# Designing a minibinder against a Bradyrhizobium mobilization protein

The target is a mobilization protein from Bradyrhizobium, or possibly one domain of it.

Target sequence: MSDISAARSDTDELARRRSLAAARQSRETERGALLQKLIQTENKALELRDWVARQETKEQDGLSPEMRRLIVWAKELLCDMERFLLPAELSELLEARDLFPETDELADPLGDPPPLRPWGR

The site is helical. Its hydrophobic residues include Leu34, Leu38, Trp73, Leu77, Met81, Phe84 and Leu93, and among them lie charged residues such as Lys37, Asp80, Arg83, Glu89 and Arg97. The binder has 64 residues and meets the site mainly through helix 1, with further contacts from helix 2.

Starting binder: QSSSSDLSDLLELRLDFYDFALDELERAGDDGSEARRARAARLRSARRSARRWWQAEQRLQSSS

Predicted complex (target, then binder):
């Protein structure tokens, strides 16, 4: 009884440690992907803001009605992008994703479990 | 004119942003806030409009 429980406990612990390591790797991938998307969104918003600003320095009596509608449409997109990037909105996003918790429950005090490779130290 | 790739870039930018923003709003969940639901509804409407324009542009390209 106790020998079977001890062997089962060791197998369960290795499986748990490997699950934690996989979760840490997945979290690192998600951190990178999210950061890339945020930087990309900010860069695109800056490009759009610069474009809108240049249109607004032009003589307004020379703009066609089609061009005026395009500028309004571009400003609506820019407004949505800039609101999304506000610090309060980003804080809610980061909390919902739980990617940077104050307590790291995925940490393994014993380090990484043995790799699948026979000589993978 | 040769501005077809510029229109494609703009349509792609709109779709990419609204897809990203809506995915993140869904992950944050519905707290029952009317303001969050109204914002999500407006963003969905904007994405739907961007997709209709993209579909219309695709039909013009395939018919030429």
């Amino acid at each position: 009884m106790s020998d079977i429980s001890a062997a089962r406990s060791d197998t369960d612990e290795l499986a748990r440690r490997r699950s934690l390591a996989a979760a840490r790797q997945s979290r690192e991938t998600e951190r990178g992907a999210l950061l890339q998307k945020l930087i990309q969104t900010e860069n695109k918003a800056l490009e759009l803001r610069d474009w809108v600003a240049r249109q607004e320095t032009k003589e307004q009596d020379g703009l066609s009605p089609e061009m005026r509608r395009l500028i309004v449409w571009a400003k609506e997109l820019l407004c949505d992008m800039e609101r999304f990037l506000l610090p309060a909105e980003l804080s809610e996003l980061l909390e919902a994703r739980d990617l940077f918790p104050e307590t790291d429950e995925l940490a393994d005090p014993l380090g990484d479990p043995p790799p699948l490779r026979p000589w993978g130290r | 004119q040769s501005s077809s790739s510029d229109l494609s870039d703009l349509l792609e930018l709109r779709l990419d942003f609204y897809d990203f923003a809506l995915d993140e709003l869904e992950r944050a969940g519905d707290d029952g806030s009317e303001a969050r639901r109204a914002r999500a509804a407006r963003l969905r409407s904007a994405r739907r409009s961007a997709r209709r324009w993209w579909q219309a542009e695709q039909r013009l390209q395939s018919s030429s």

Every structure and binding outcome here comes from computation, with no experimental measurement behind it. Each variant is built on the best design so far and compared with it. Substitutions always refer to the binder.

## The edge near target Arg97 and Arg83

L10V + R27D + A28M is predicted to weaken binding. In the starting design, binder Leu10 rests against target Trp73, binder Arg27 lies beside the like-charged target Arg97, and binder Ala28 just grazes target Ala96. Aspartate looks like a natural partner for Arg97, but the model cannot place this variant reliably, so there are no new contacts to interpret. Any of the three substitutions could be responsible, and the starting design stays.

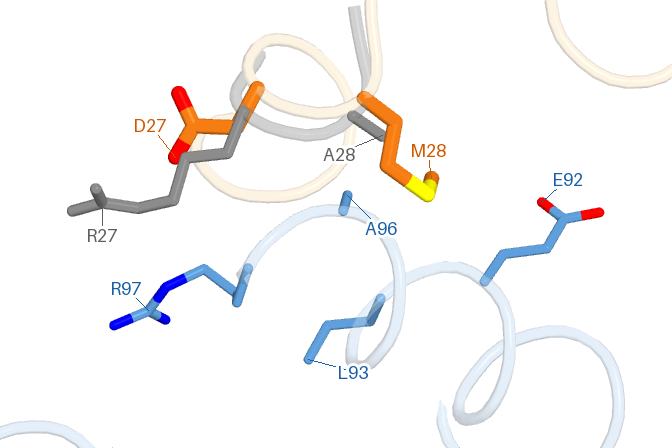
A28M and R27D near target Glu92, Leu93, Ala96 and Arg97, with old side chains in gray, new ones in orange and target residues in blue. In every panel, a dashed line is a polar contact in that particular model; the text counts only contacts that most of the models share.

R42H is predicted to strengthen binding. Binder Arg42, on helix 2, puts its positive charge close to target Arg83. Histidine is shorter and mostly neutral, and it settles against target Asp80 and forms a hydrogen bond with it. The likely explanation is that a repulsion has been traded for a favorable polar contact. His42 is carried forward.

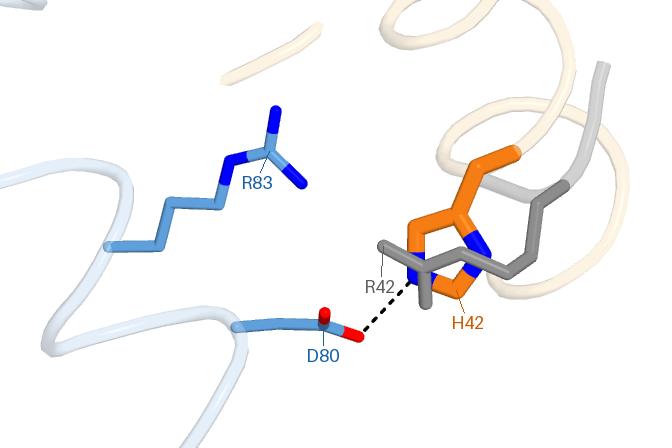
R42H with target Asp80 and Arg83.

## The face of helix 1

F17M + Y18L scores far below the best design so far. Binder Phe17 sits at the center of the interface, among target Thr41, Leu77, Asp80, Met81 and Phe84. Its neighbor Tyr18 lies against target Leu77 and hydrogen-bonds to Asp80. The replacements are hydrophobic, but both rings are gone, and a leucine side chain cannot make that hydrogen bond. No dependable binding mode emerges, and the pair is dropped.

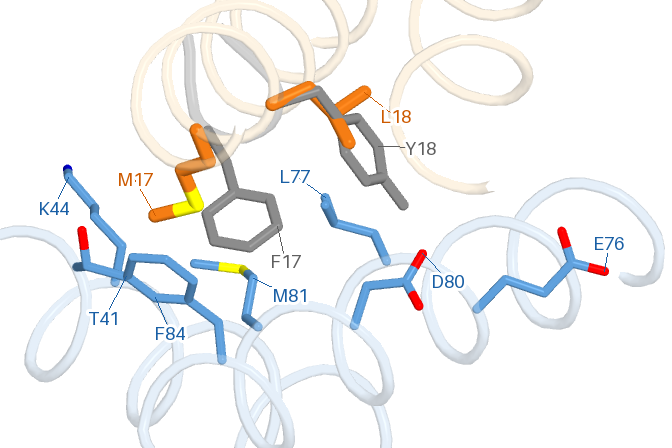
F17M + Y18L laid onto the earlier design's pose, with target Thr41, Lys44, Glu76, Leu77, Asp80, Met81 and Phe84.

E24R + R27E + A28S is less likely to bind, by the model. Before the swap, binder Glu24 forms a salt bridge with target Arg97, while binder Arg27 sits close to the same positive charge. Afterward Glu27 makes the bridge and Arg24 has the like-charge contact, though it still touches target Phe84 and Leu93. Ser28 only brushes target Glu92 and Ala96. Position 24 may be the better place for the acid, although the serine could also contribute to the loss. The earlier arrangement stays.

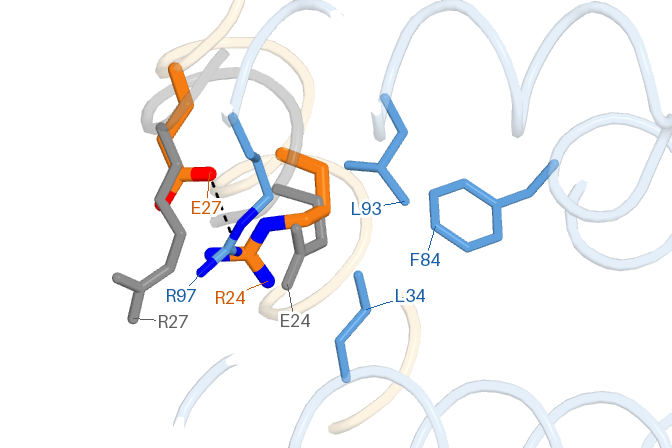
E24R and R27E with target Leu34, Phe84, Leu93 and Arg97.

With L13I + F20S + A28V, predicted binding weakens sharply. Binder Phe20 spans target Leu34, Lys37, Leu38 and Phe84, whereas the small, polar Ser20 reaches only Lys37. Elsewhere things look reasonable: Ile13 keeps its predecessor's contact with target Lys44, Val28 meets target Leu93 and Ala96, and binder Glu24 gains a salt bridge to Lys37. Uncovering the hydrophobic patch is therefore the most plausible cost, and the variant is set aside.

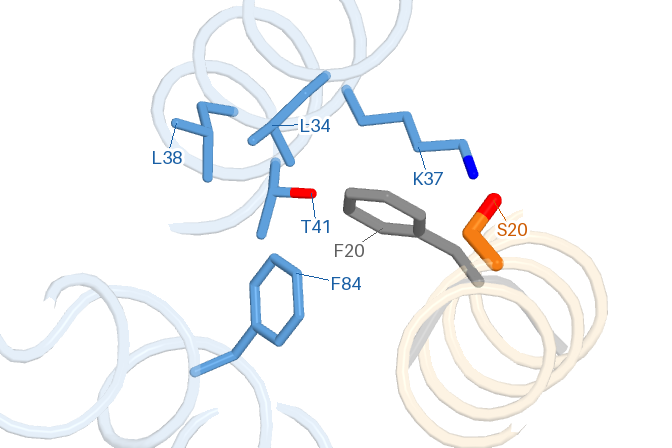
F20S with target Leu34, Lys37, Leu38, Thr41 and Phe84.

L11F + F17Y + L25I is predicted to be very harmful, and it is not kept. Binder Leu11 touches target Trp73, while Leu25 has no consistent partner. Tyrosine adds just a hydroxyl to binder Phe17, but in a closely surrounded position that group needs both room and a hydrogen-bond partner. This could be the trouble, though the modelled complex is too uncertain to show it, and the bulkier Phe11 is also a suspect.

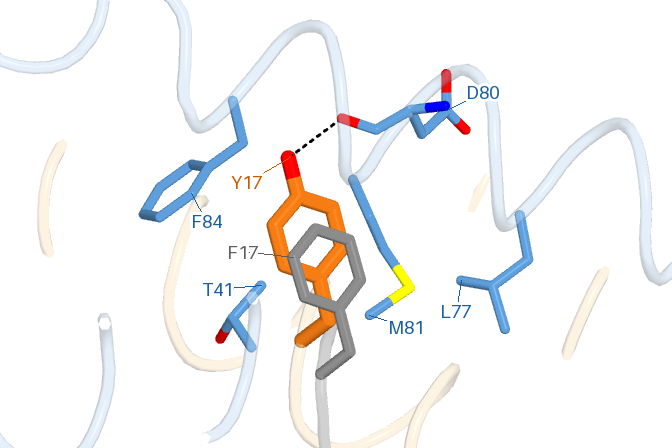
F17Y with target Thr41, Leu77, Asp80, Met81 and Phe84.

F20Q + R27Y falls well below the best design so far. Binder Gln20 keeps contact with target Lys37 and adds a hydrogen bond to Thr41, but gives up Leu34, Leu38 and Phe84. Tyr27 lies against target Arg97 without the repulsion of an arginine. Neither apparent gain rescues the variant, which suggests that a hydrogen bond is a poor trade for the surface Phe20 covers. Both substitutions are dropped.

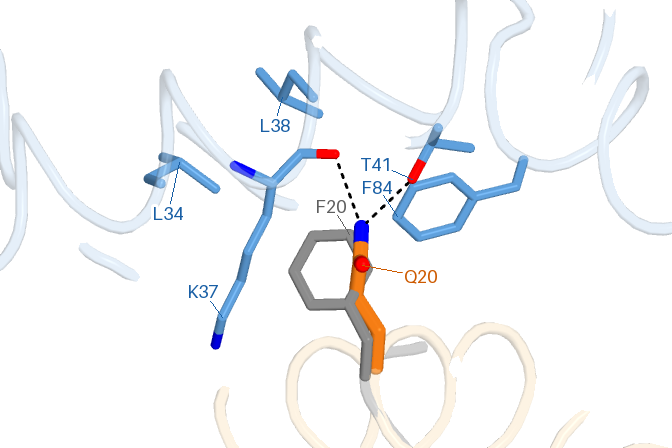
F20Q with target Leu34, Lys37, Leu38, Thr41 and Phe84.

The model rates F20Y + A21G + R39N as much less likely to bind. Tyr20 brings a hydroxyl to the largely hydrophobic patch under binder Phe20. Gly21 removes the methyl group that touches target Phe84, and glycine also tends to destabilize helices. Asn39 replaces an arginine that, in this design, lies against the like-charged target Arg83. The variant has no trustworthy placement, so these effects cannot be separated, and none of its substitutions is retained.

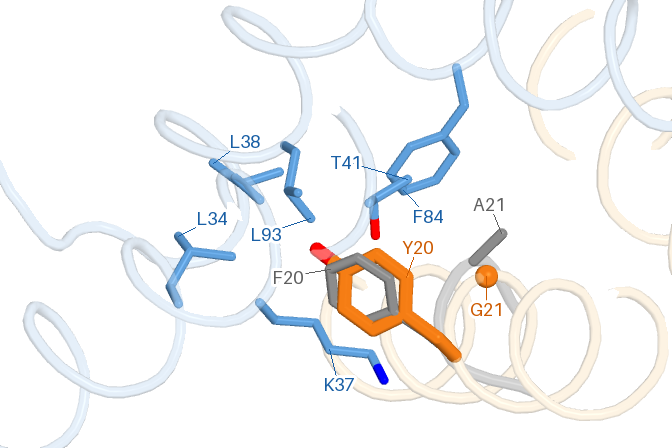
F20Y and A21G with target Leu34, Lys37, Leu38, Thr41, Phe84 and Leu93.

F20K + A21V + L25A is predicted to weaken binding. Binder Lys20 touches target Lys37 and hydrogen-bonds to Gln40, leaving the hydrophobic partners of Phe20 behind. Val21 still meets target Phe84, and position 25 remains out of regular contact. Other binder residues adjust: Leu10 reaches target Leu70, Asp23 forms a salt bridge with Lys37, and Glu24 trades Phe84 for Leu34. These additions may explain why the loss is milder than in the other position 20 variants, but Phe20 stays.

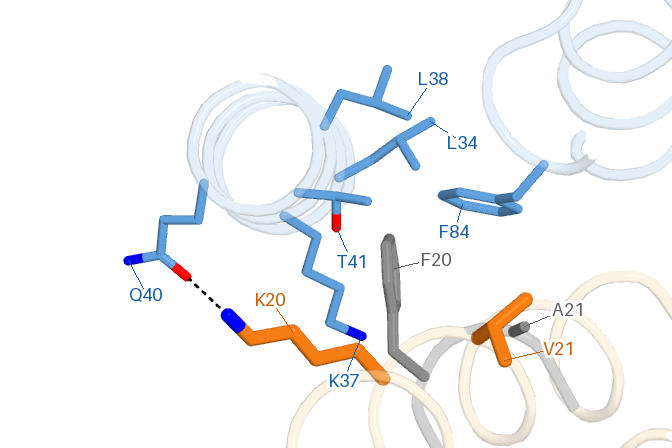
F20K and A21V with target Leu34, Lys37, Leu38, Gln40, Thr41 and Phe84.

L10M + L11E + R27Y scores below the best design so far and is discarded. Binder Leu10 and Leu11 both lean on target Trp73. After substitution, Met10 only skims target Leu77, and Glu11 has little contact with the tryptophan. At the other end of the helix, Tyr27 lies against target Ala96 and Arg97, and binder Asp23 gains a salt bridge to Arg97. The loss of hydrophobic cover on Trp73 probably outweighs those additions.

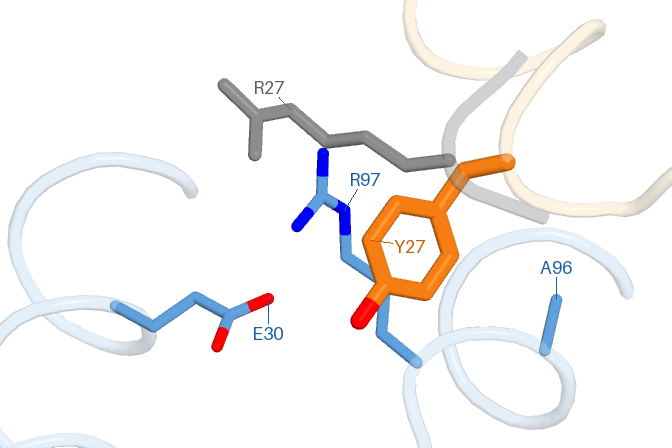
R27Y with target Glu30, Ala96 and Arg97.

## The pocket beside target Met81

F17M + A28S is predicted to weaken binding severely, so it goes no further. Binder Ala28 has only a glancing contact with target Ala96, while Phe17 fills the space between target Thr41, Leu77, Asp80, Met81 and Phe84. The model finds no convincing way to dock the variant. Methionine is the more obvious suspect, although this pair alone cannot establish that.

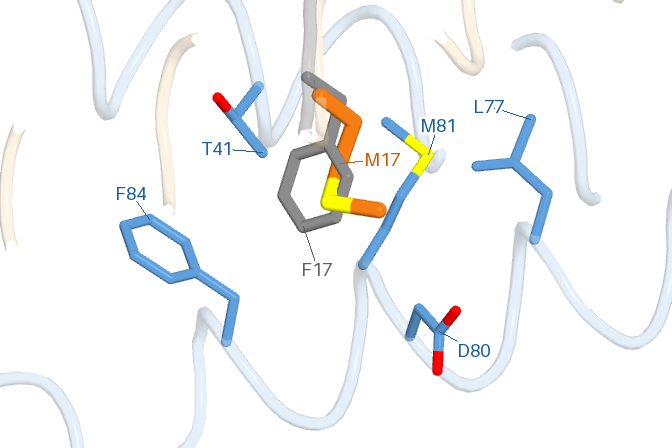
F17M, from the variant that also carries A28S, with target Thr41, Leu77, Asp80, Met81 and Phe84.

F17M by itself scores far below the best design so far. Again the complex cannot be modelled with confidence, and this time a single substitution accounts for it. That makes Met17 sufficient to explain both earlier results that include it. Hydrophobicity alone seems inadequate here: a flexible chain presumably cannot replace the broad, rigid ring between target Met81 and Phe84. Binder Phe17 is retained.

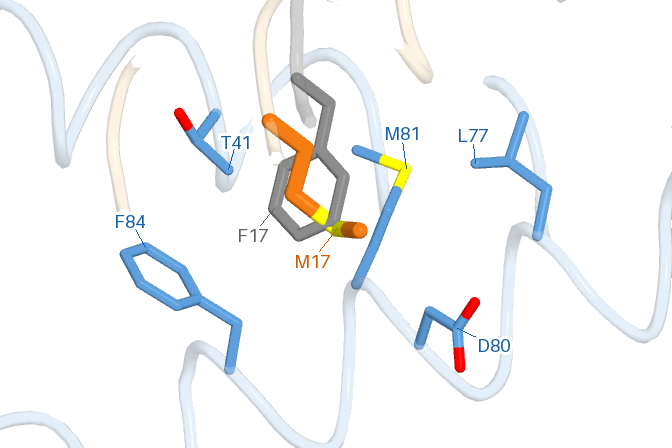
The single substitution F17M with target Thr41, Leu77, Asp80, Met81 and Phe84.

## Around target Trp73, Phe84 and Arg97

R14A + Q55R + A56E is predicted to strengthen binding greatly. Binder Arg14 lies against target Trp73 and Leu77, and the much smaller Ala14 keeps both contacts. Binder Leu10 now reaches target Trp51, and binder Arg39 rests against target Glu89. Positions 55 and 56, on helix 2, have no lasting contact with the target before or after.

One reading is that removing a long, charged side chain from a hydrophobic surface lets helix 1 seat better. Arg55 and Glu56 could also act through the binder's own fold, so the gain belongs to the three together. All are carried forward.

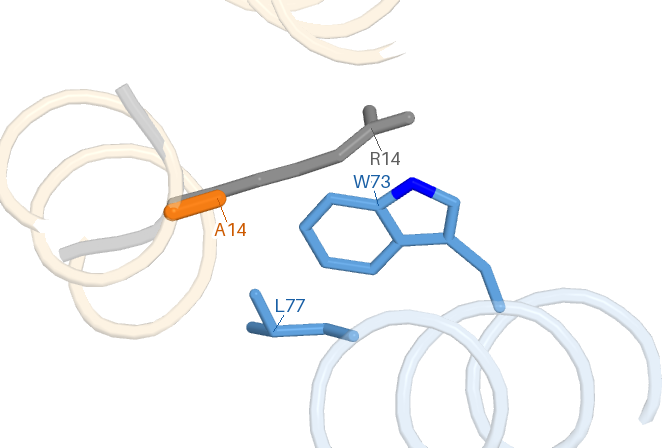
R14A with target Trp73 and Leu77.

A21M is predicted to be harmful. Binder Met21 touches target Phe84 just as alanine does, but the contacts around it shift. Binder Phe20 loses target Leu34 and Leu38, and Leu10 exchanges target Trp51 for Leu48. New contacts from binder Leu13 to target Met81 and from Glu24 to Leu93 do not make up the difference. The larger side chain probably nudges the helix out of position, and Ala21 stays.

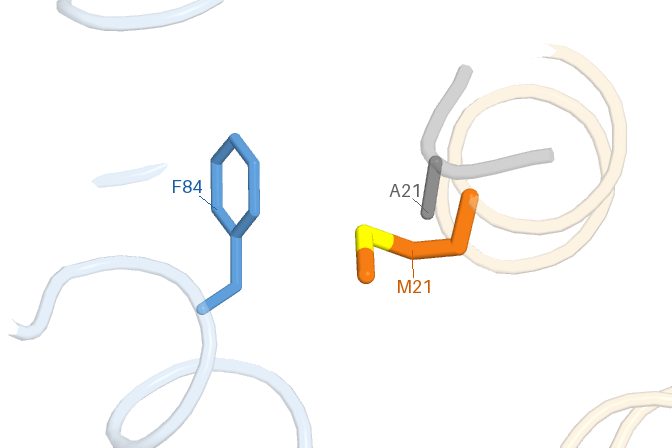
A21M with target Phe84.

R27Q leaves predicted binding about the same. Binder Gln27 replaces the like-charge pairing with target Arg97 by a hydrogen bond, which looks favorable on paper. Meanwhile binder Leu13 gains contact with target Met81, and Arg39 loses its close fit against Glu89. The changes may cancel, or charge may matter little at this edge of the site. With no clear gain, Arg27 remains.

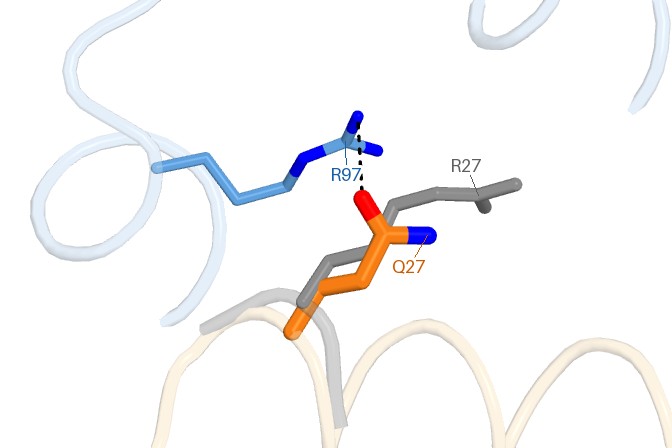
R27Q with target Arg97.

F17L + Y18Q + A21K is far less likely to bind, by the model. It removes the binder's Phe17 ring from the central pocket and the Tyr18 ring from target Leu77 and Asp80. It also puts a long, charged lysine where Ala21 meets target Phe84. Each change could plausibly hurt, but without a reliable structure their shares are unknown. The variant is dropped.

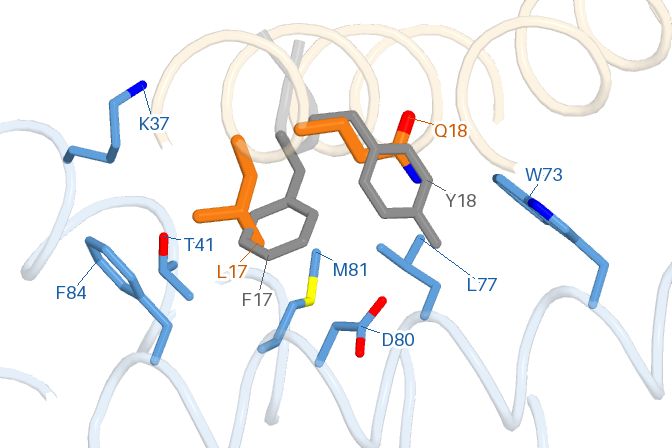
F17L and Y18Q with target Lys37, Thr41, Trp73, Leu77, Asp80, Met81 and Phe84.

## The flanks of the central pocket

L25Y + R39E is predicted to be helpful. Binder Leu25 is only just in reach of target Leu93 in this design, whereas the larger Tyr25 lies against both Leu93 and Phe84, extending the hydrophobic contact. On helix 2, Arg39 forms a salt bridge with target Glu89. Glu39 switches partners and bridges to target Arg83, although this brings it near the like-charged Asp80. Either substitution or both may supply the gain, and the pair is carried forward.

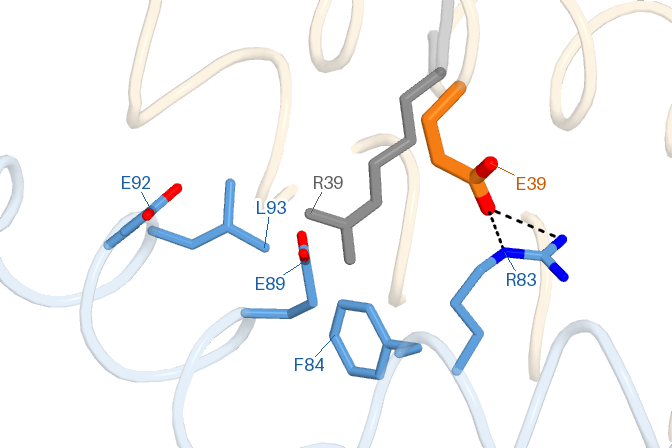
R39E with target Arg83, Phe84, Glu89, Glu92 and Leu93.

L13M is predicted to be harmless, with no real benefit either. Binder Leu13 touches target Lys44, Leu77 and Met81. Methionine keeps Lys44 and exchanges the others for Leu48. One set of hydrophobic contacts seems about as good as the other, so this position appears more tolerant of methionine than position 17. Leu13 stays.

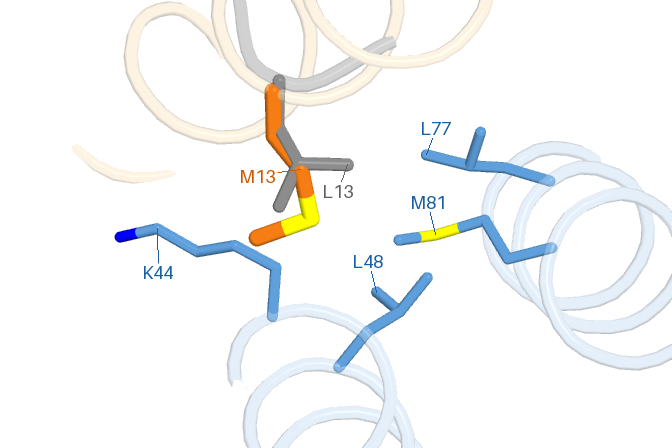
L13M with target Lys44, Leu48, Leu77 and Met81.

F17H + Y18N + Y25K scores far below the best design so far and is not adopted. Binder His17 still meets target Met81 and Phe84 but loses Thr41 and Asp80. Asn18 has no persistent contact, so the tyrosine's hydrogen bond to Asp80 is gone. Lys25 leaves target Phe84 and Leu93 to form salt bridges with Glu89 and Glu92.

Elsewhere, binder Asp16 gains a bridge to target Lys37, while Glu39 loses its bridge to Arg83. The new charge pairs apparently cannot make up for the weakened aromatic center.

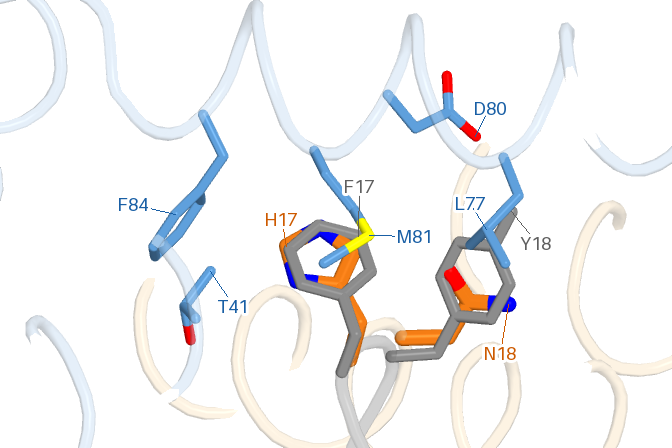
F17H and Y18N with target Thr41, Leu77, Asp80, Met81 and Phe84.

## What this target wants from a binder

The best design overall carries R14A + L25Y + R39E + R42H + Q55R + A56E. It scores far above the starting design, and its interface is predicted with confidence.

Final binder: QSSSSDLSDLLELALDFYDFALDEYERAGDDGSEARRAEAAHLRSARRSARRWWREEQRLQSSS

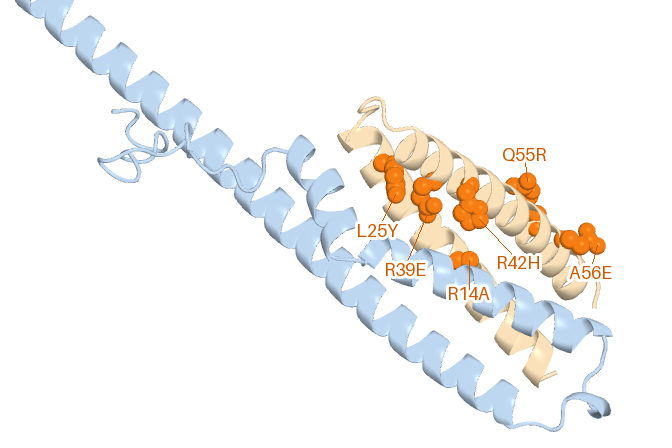
The whole final complex, with the target in pale blue, the binder in pale orange and side chains that differ from the start as orange spheres.

The predictions favor an aromatic center on helix 1. Binder Phe17, against target Met81 and Phe84, has the firmest support, since methionine alone causes a large predicted loss. Phe20 covers target Leu34, Leu38 and Phe84, and Tyr18 supplies both a ring against Leu77 and a hydrogen bond to Asp80. Every variant that replaces either one scores lower, though always with other substitutions present.

Around that center, the model favors leucines at binder positions 10 and 11 against target Trp73, and leucine or methionine at 13. Alanine suits position 21, where the helix meets target Phe84. Ala14 and Tyr25 both belong to improved variants, which suggests a small side chain against target Trp73 and Leu77 and a large one toward Leu93, although neither is tested alone.

At the polar edge, the favored design has Glu24 paired with target Arg97, Glu39 with Arg83, and His42 with Asp80. Of these, only His42 has a predicted benefit shown in isolation. Position 27 takes arginine or glutamine about equally well.

The predictions argue against bulk at binder position 21, arginine at 42 beside target Arg83, and stripping hydrophobic cover from target Trp73. Most consistently, they disfavor replacing the central aromatic residues with flexible or polar ones, even when new hydrogen bonds or salt bridges appear in return.